Side-chain substitutions in a minibinder against bacterial translation initiation factor IF-3

Target, IF-3: MPTLQLFAKIQKLKRYLINHQIKAPEVRLITETGENLGVVKTYNALKRALEAELDLVEVSSGAVPPVCKILNFNKFQYQERLKERQSNKKIVKTETKEFRFGPHIGENDLLNKAKRAEEFIKDKNKVKISVVFKGREKAHPEIGEEKIKKFIAQLGDLIKIENNIEYKNGTMSALIAFKSAASS

Starting binder: SMLEDVLEAARRVKAGGMEELYRIMDEYPDDEVMMMFLDSMEILYQQGLIDELIDITEEVIAQ

A model of the two together, with the target as the first chain:
Amino acid sequence: MPTLQLFAKIQKLKRYLINHQIKAPEVRLITETGENLGVVKTYNALKRALEAELDLVEVSSGAVPPVCKILNFNKFQYQERLKERQSNKKIVKTETKEFRFGPHIGENDLLNKAKRAEEFIKDKNKVKISVVFKGREKAHPEIGEEKIKKFIAQLGDLIKIENNIEYKNGTMSALIAFKSAASS
Amino acid sequence: SMLEDVLEAARRVKAGGMEELYRIMDEYPDDEVMMMFLDSMEILYQQGLIDELIDITEEVIAQ
């Protein structure tokens, strides 16, 4: 789906609305000096930005009315690109791999799944452990908890638990990730 | 192809600005998908991101 791929990349690139692109009738305005003037009409915010030889930039579209700042957009973009470049040096691509099994999984099968999960953890991915209960198995959730704990114990000190064990809709799950190097 | 048309349009807009963009829009009056790209191109050009658009379009085409 190349056209969908390009469109998704464009939406990611398109971060900020500026000046006449801001269609809301009112905005929450932060001035060029950082002062919050509260809610003002968009026209007045645009006029102020023009008089200052700056741009009106929508920095938060989720708010109602949207939050806008008066700033030099080219300088702002340069600074945002610089921040993004530094952050990308630190970002490791992360995926979540789900390991699903029943509460009565055999010990050998559990250990094999844990061994596979160890490889994903070493590559700095996250692992979701899911124990799926069927029928009368739902009456004995402690068995699933025991299996999750055994799974985690096999991984040892390599991991941290990101979400506590959760039981919902017949499925018991936990989310684990690689333990930060800062702890060493 | 559609992606090659988008790439050519982006290059024309880089050279000719908003006037060229509106001219290009007249060339695709009934192509809803192309118009979606051209609408986004307007925003990106005004944000100073037309080179980035060209780069990512070339990248997708090369795949």
């Amino acid at each position: 789906m190349p056209t969908l791929q390009l469109f998704a990349k464009i939406q990611k690139l398109k971060r900020y609305l500026i000046n006449h692109q801001i269609k809301a009738p009112e905005v929450r305005l932060i001035t060029e000096t950082g002062e919050n003037l509260g809610v003002v009409k968009t026209y007045n915010a645009l006029k102020r930005a023009l008089e200052a030889e700056l741009d009106l930039v929508e920095v938060s579209s989720g708010a109602v009315p949207p939050v806008c700042k008066i700033l030099n957009f080219n300088k702002f973009q340069y600074q945002e690109r610089l921040k993004e470049r530094q952050s990308n040096k630190k970002i490791v691509k992360t995926e979540t791999k789900e390991f699903r099994f029943g509460p009565h999984i055999g010990e050998n099968d559990l250990l094999n799944k844990a061994k596979r999960a160890e490889e994903f953890i070493k590559d700095k991915n996250k692992v979701k452990i899911s124990v799926v209960f069927k029928g009368r198995e739902k009456a004995h959730p402690e068995i699933g908890e025991e299996k999750i704990k055994k799974f985690i114990a096999q991984l040892g000190d390599l991991i941290k638990i990101e979400n506590n064990i959760e039981y919902k809709n017949g499925t018991m799950s936990a989310l684990i990730a690689f333990k930060s190097a800062a702890s060493s | 192809s559609m992606l090659e048309d988008v790439l050519e349009a982006a290059r024309r807009v880089k050279a000719g600005g908003m006037e060229e963009l509106y001219r290009i829009m007249d060339e695709y009056p009934d192509d809803e998908v192309m118009m979606m790209f051209l609408d986004s191109m307007e925003i990106l050009y005004q944000q100073g991101l037309i080179d980035e658009l060209i780069d990512i379009t070339e990248e997708v085409i090369a795949q």

Every structure and every effect on binding described here came from computation, not from experiment.

Trial 1. I56->V shortened a side chain in binder helix 4 that lay against the target's L6, K9 and I10. Predicted binding was essentially unchanged, and the starting design remained the running best. Valine kept K9 and exchanged L6 and I10 for L13, which suggested that a slightly smaller branched hydrocarbon could serve on this surface.

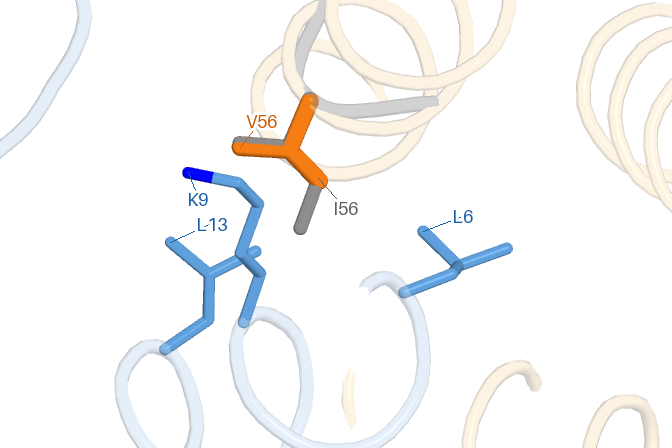
I56->V beside target L6, K9 and L13, with the old side chain in gray, the new one in orange and the target's residues in blue. Throughout, dashed lines are the polar contacts of just the one model drawn; the text follows the consensus of the predictions, so the two can differ.

Trial 2. S40->E replaced a serine in binder helix 3 that was hydrogen-bonded to the target's K14. The variant ranked level with the running best and was not kept. Glutamate packed against target F7 and I10, made a hydrogen bond to Q11 and formed a salt bridge with K14. The cost of stripping water from a charged group may have offset these added contacts.

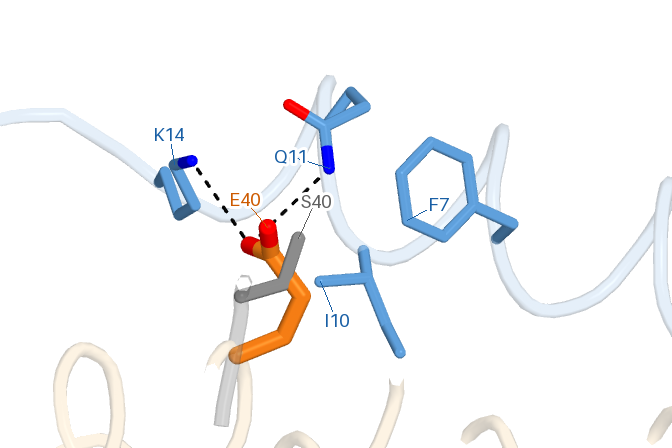
S40->E with target F7, I10, Q11 and K14.

Trial 3. L44->E + Q47->R + L53->M altered binder helices 3 and 4. L44 had rested on the target's L13 and K14, and L53 on its I10. Q47 had touched target F73 and formed hydrogen bonds with the Y16 backbone and, through its own backbone, with Q77. The set was predicted to impair binding and was discarded. No reliable pose emerged. A carboxylate beside the nonpolar L13, or an arginine near the basic K14 and R15, could have been unfavorable, but the effects were not separated.

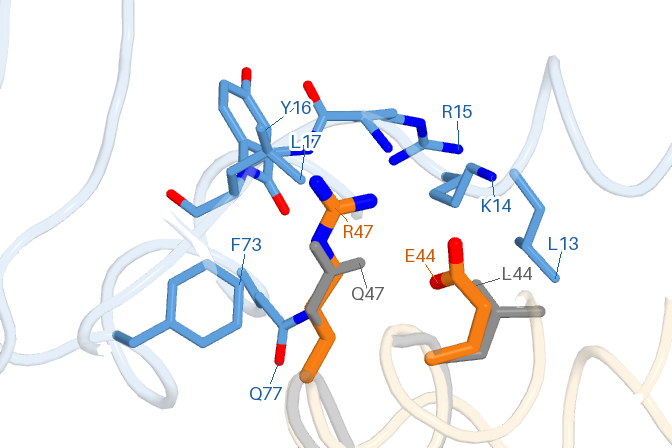
Q47->R and L44->E near target L13, K14, R15, Y16, F73 and Q77.

Trial 4. Q46->H changed a residue of binder helix 3 that had no persistent contact with the target. The ranking hardly moved, so the substitution was not retained. Although the binder shifted its position, histidine found no steady partner either, consistent with the neutral result.

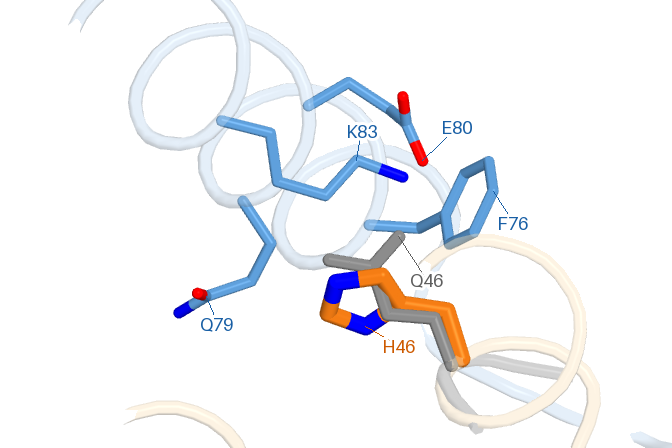
Q46->H with target F76, Q79, E80 and K83.

Trial 5. T57->Q put a longer polar side chain in binder helix 4, where threonine had packed against the target's L6. This was predicted to destabilize the complex, and threonine stayed. The variant could not be placed on the target with confidence. Possibly threonine's methyl group suited the neighboring leucine better than a flexible chain ending in an amide.

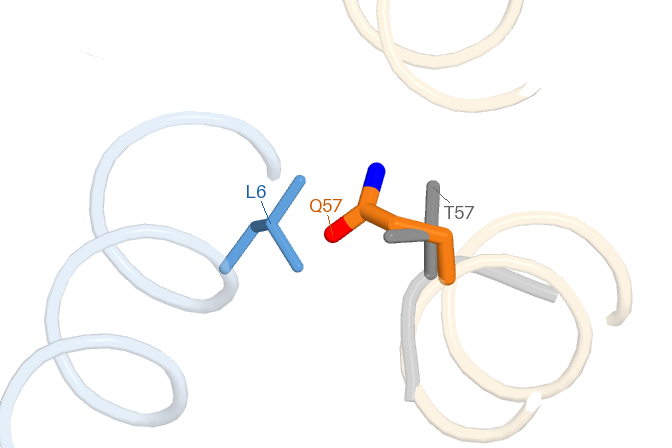
T57->Q next to target L6.

Trial 6. T57->N placed a shorter amide at the same binder position, again replacing the threonine that touched target L6. It too ranked lower and was dropped, with no dependable pose. Since amides of both lengths lost ground, excess length was unlikely to be the whole explanation. The loss of a compact, partly nonpolar contact fitted both results.

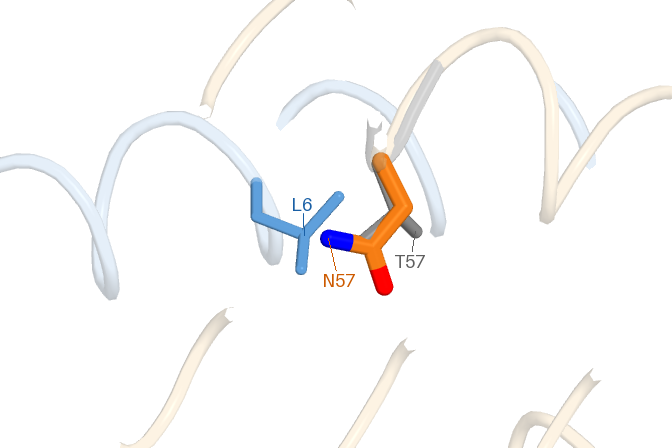
T57->N next to target L6.

Trial 7. I43->S removed a hydrophobic side chain in binder helix 3 that had leaned on the target's K14 and Q21. There was little predicted effect on binding, and the running best stood. Serine formed a hydrogen bond with Q21, which may have compensated for the lost packing in these polar surroundings.

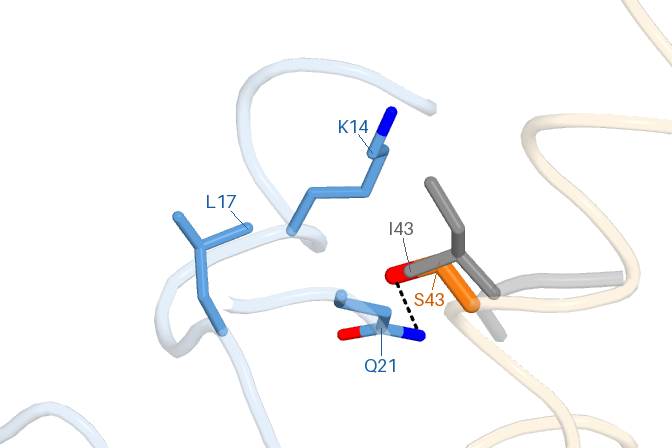
I43->S with target K14, L17 and Q21.

Trial 8. L3->W + E52->D + Q63->E touched three separate parts of the binder. L3, in helix 1, had packed on the target's P2 and T3; E52, in helix 4, had lain against L13; and the terminal Q63 had been hydrogen-bonded to Q5. The combination ranked below the running best and was set aside. Its binding pose was uncertain. Tryptophan may have been too bulky, or aspartate too short to cover L13, but no single substitution could be blamed.

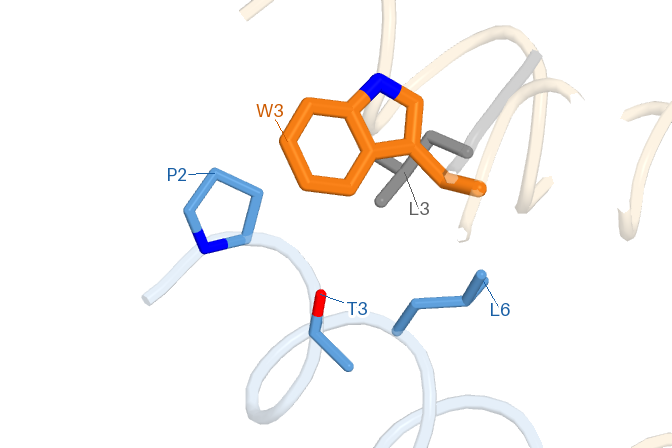
L3->W beside target P2, T3 and L6.

Trial 9. S40->E + Q46->H + Q63->N combined two earlier substitutions with a shorter amide at the binder's C-terminus. S40 had been hydrogen-bonded to target K14 and Q63 to target Q5, while Q46 had lacked a steady partner. Together they were predicted to improve binding, and this design became the running best. The binder settled into a different pose, with E40 making the same contacts as in trial 2 and N63 making no lasting ones. H46 now packed on target S60 and formed backbone-to-backbone hydrogen bonds with S61 and G62. Binder M36 left target F7 for S87, K90 and I91, binder V33 reached I91 and T94, and binder Q47 lost its bond to the Y16 backbone. Neither E40 nor H46 had helped alone, so the gain probably arose from the combination and its new pose, although N63 was never tested separately.

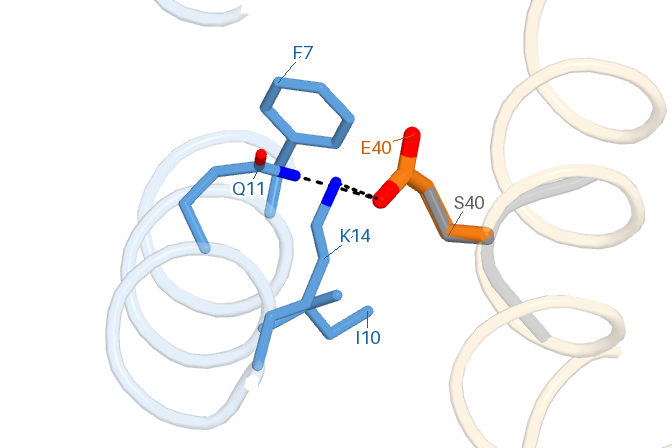
S40->E with target F7, I10, Q11 and K14.

Trial 10. L3->I moved the branch point of the binder side chain that covered the target's P2 and T3. The variant ranked about the same and was not adopted. Isoleucine kept both contacts and added target L6, which binder V6 also reached, and binder E59 formed a salt bridge with target K9. Meanwhile, binder H46 lost its contacts with S60 and S61, so gains and losses may have cancelled.

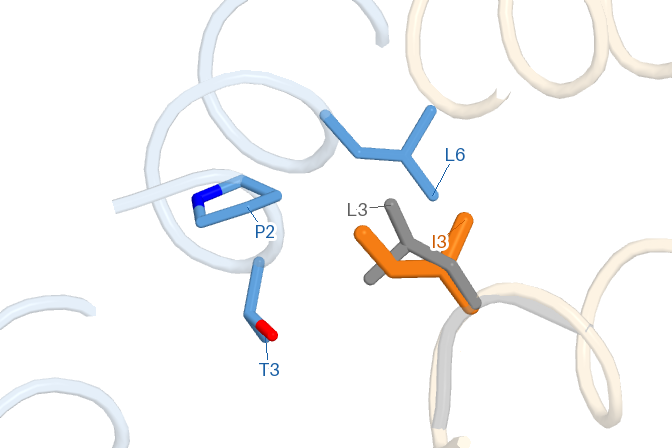
L3->I beside target P2, T3 and L6.

Trial 11. M36->I exchanged a flexible side chain for a branched one in binder helix 3, where methionine lay against the target's S87, K90 and I91. The substitution was predicted to stabilize the complex greatly and entered the running best. Isoleucine held all three contacts and also reached target F7, while the neighboring binder F37 gained I91. The stiffer side chain probably fitted more snugly between the two target helices, tying F7 and I91 into one hydrophobic cluster.

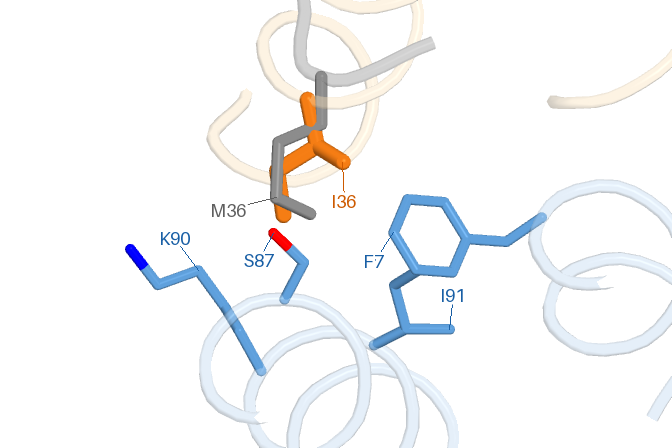
M36->I among target F7, S87, K90 and I91.

Trial 12. E40->S + H46->Q + N63->Q restored three starting residues in the binder while retaining I36. E40 had engaged target F7, I10, Q11 and K14, H46 had held S60 through G62, and N63 had only brushed K124. The variant ranked far lower, and the running best was kept. S40 made only its hydrogen bond to K14, while Q46 and Q63 grazed target Q21 and Q5, respectively. The pose shifted, separating binder V33 from target I91 and T94, and binder I36 from S87. The benefit of I36 therefore seemed to depend on the pose that the three substitutions of trial 9 supported as a group.

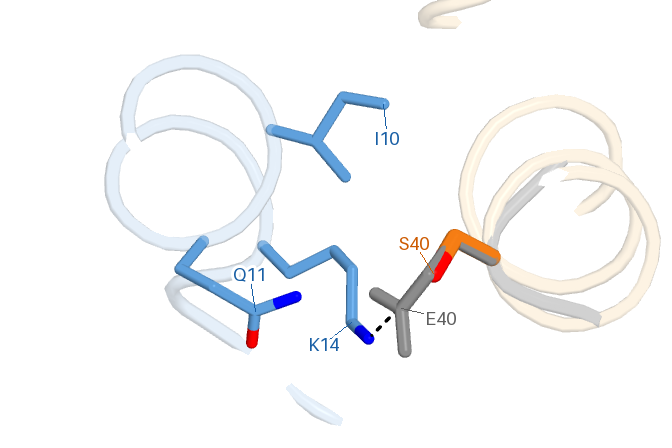
E40->S with target I10, Q11 and K14.

Trial 13. V6->L + I36->M + I56->D changed three nonpolar binder residues. V6, in helix 1, had made only glancing contact with the target's L6. I36 had packed on target F7, S87, K90 and I91, and I56 on L6, K9, I10 and L13. Predicted binding was severely impaired, no trustworthy pose was found, and the set was rejected. Methionine undid the substitution of trial 11, and aspartate would have pressed a charge against a largely hydrocarbon surface. Both were plausible causes, and the part played by the new leucine was unknown.

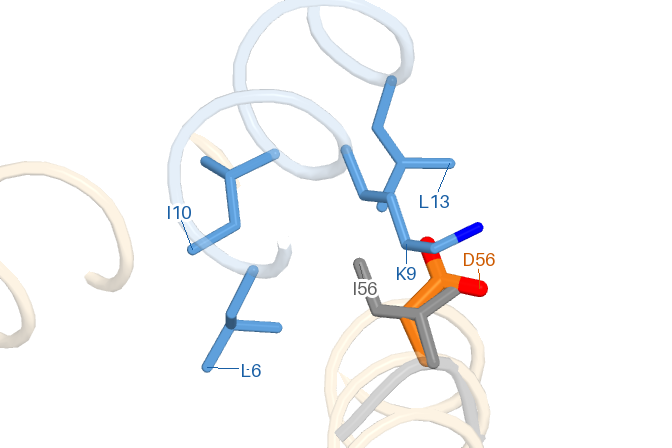
I56->D beside target L6, K9, I10 and L13.

Trial 14. L3->M offered an unbranched binder side chain in place of the leucine on target P2 and T3. The predicted stability of the complex stayed about the same, so leucine remained. Like isoleucine in trial 10, methionine added target L6, and the salt bridge from binder E59 to target K9 reappeared. This position apparently accepted several medium-sized nonpolar residues without rewarding the extra contacts.

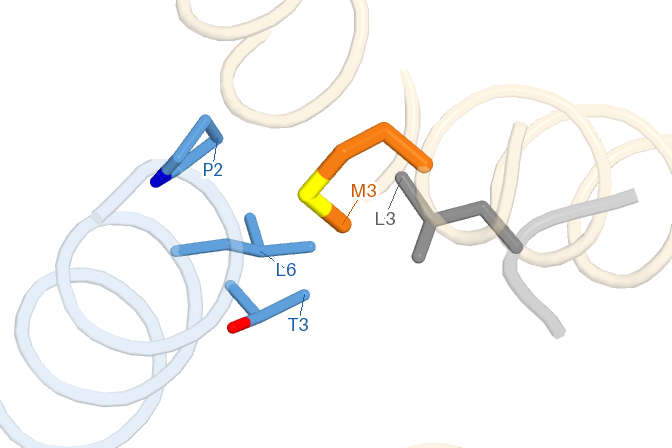
L3->M beside target P2, T3 and L6.

Trial 15. Q47->L removed an amide from binder helix 3 that, in the running best, was hydrogen-bonded to the backbone of target R15. The variant ranked higher and was carried forward as the running best. Leucine packed against target Y16. Covering part of a tyrosine with hydrocarbon was probably worth more than a hydrogen bond that water could also supply.

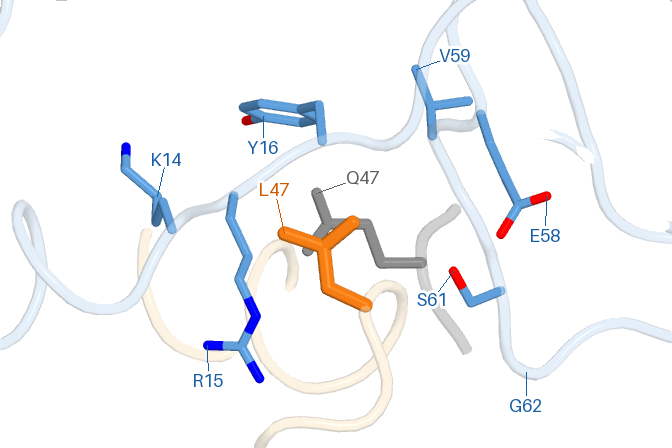
Q47->L with target K14, R15, Y16, E58, V59, S61 and G62.

Trial 16. V33->E + I36->E + H46->A introduced two charges into binder helix 3 and trimmed its histidine. V33 had packed on target I91 and T94, I36 on F7, S87, K90 and I91, and H46 had held S60 through G62. The complex was predicted to be strongly destabilized, and none of the three was kept. In a shifted pose, E33 packed against and hydrogen-bonded to target T3, which binder M2 also touched, while E36 and A46 had no steady partners. Binder F37 lost target I91, and binder L47 lost Y16. The carboxylates probably suited the nonpolar patch at I91 poorly despite the nearby K90, though losing histidine may also have mattered.

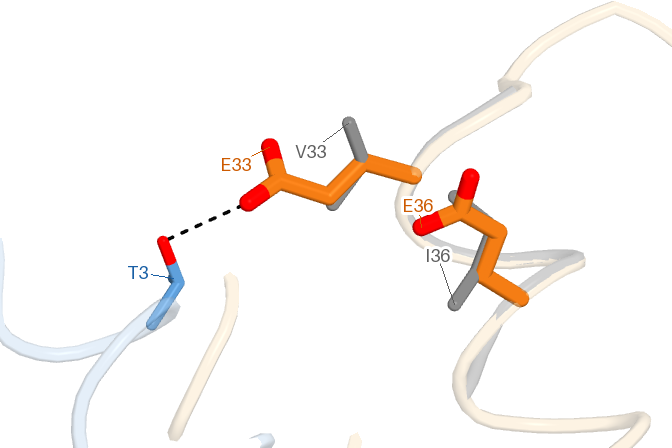
V33->E and I36->E, shown with target T3.

Trial 17. I36->M + H46->Q + L53->F returned two binder positions to their starting residues and enlarged a third. I36 had bridged target F7 and the S87 to I91 stretch, H46 had lain along S60 through G62, and L53 had touched I10. This design ranked well below the running best and was discarded, a large predicted loss. F53 reached target L6 as well as I10, but the pose moved, leaving M36 with only F7 and Q46 with no stable contact. Binder V33 and F37 both lost target I91, and V33 also lost T94. The two reversions could have accounted for the result, so phenylalanine's own effect remained unresolved.

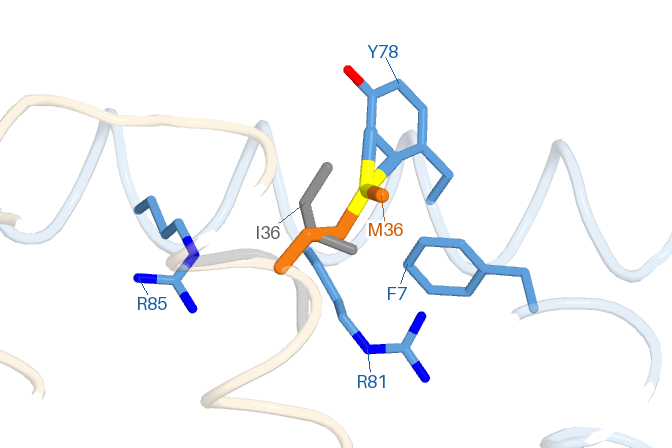
I36->M with target F7, Y78, R81 and R85.

Trial 18. I56->V was tried again, now in a binder whose isoleucine touched target L6, K9, I10 and L13. The ranking was practically unaltered, and isoleucine was retained. Valine kept only K9 and L13. As in trial 1, the direct contacts from this position to L6 and I10 seemed dispensable, perhaps because other binder residues also covered them.

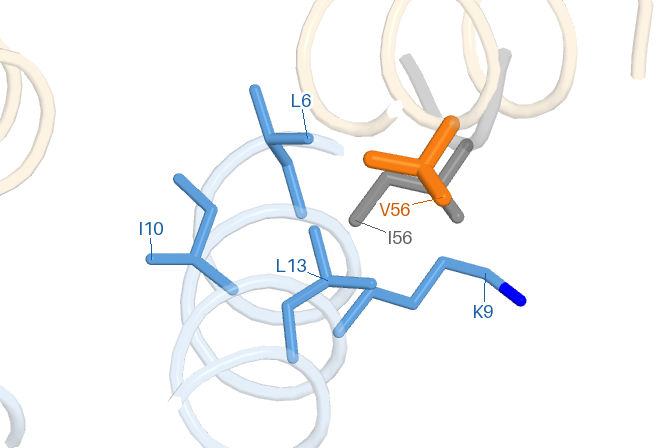
I56->V beside target L6, K9, I10 and L13.

The best design overall was that of trial 15, carrying M36->I + S40->E + Q46->H + Q47->L + Q63->N. It ranked far above the starting binder, and its interface was modelled with confidence.

Final binder: SMLEDVLEAARRVKAGGMEELYRIMDEYPDDEVMMIFLDEMEILYHLGLIDELIDITEEVIAN

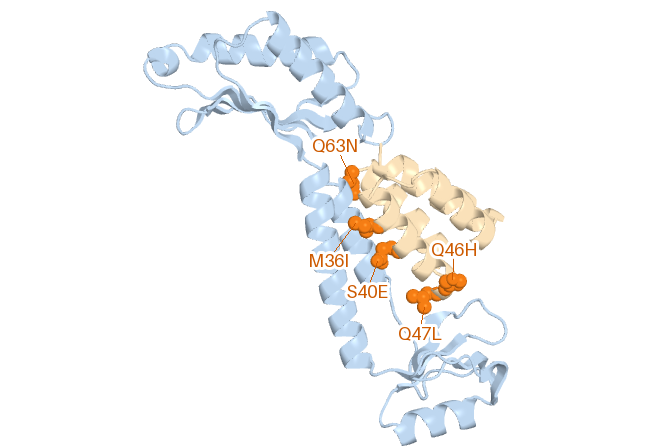
The whole final complex, with the target in pale blue, the binder in pale orange and the side chains that differ from the start as orange spheres.

The predictions favored a binder that covered the target's N-terminal helix, especially L6, F7, I10 and L13, with nonpolar side chains. Binder F37, L44, L49, L53, I56 and V60 supplied much of that cover, although most were not varied individually. Position 57 did better with threonine than with either amide. Position 3 accepted leucine, isoleucine or methionine, position 56 accepted isoleucine or valine, and position 43 tolerated serine in the starting design.

The clearest single gains came from branched hydrophobic residues: isoleucine at binder position 36, between target F7 and I91, and leucine at 47, against target Y16. Binder V33 extended the first patch to T94. Glutamate at 40, paired with target Q11 and K14, and histidine at 46, beside the S60 to G62 segment, were favored as part of a set with N63, and neither helped alone.

The predictions argued against methionine at binder position 36, amides at 57 and undoing that set. They also disfavored every design that put an acidic residue at the hydrophobic positions 33, 36, 44 or 56, though each of those carried other substitutions too.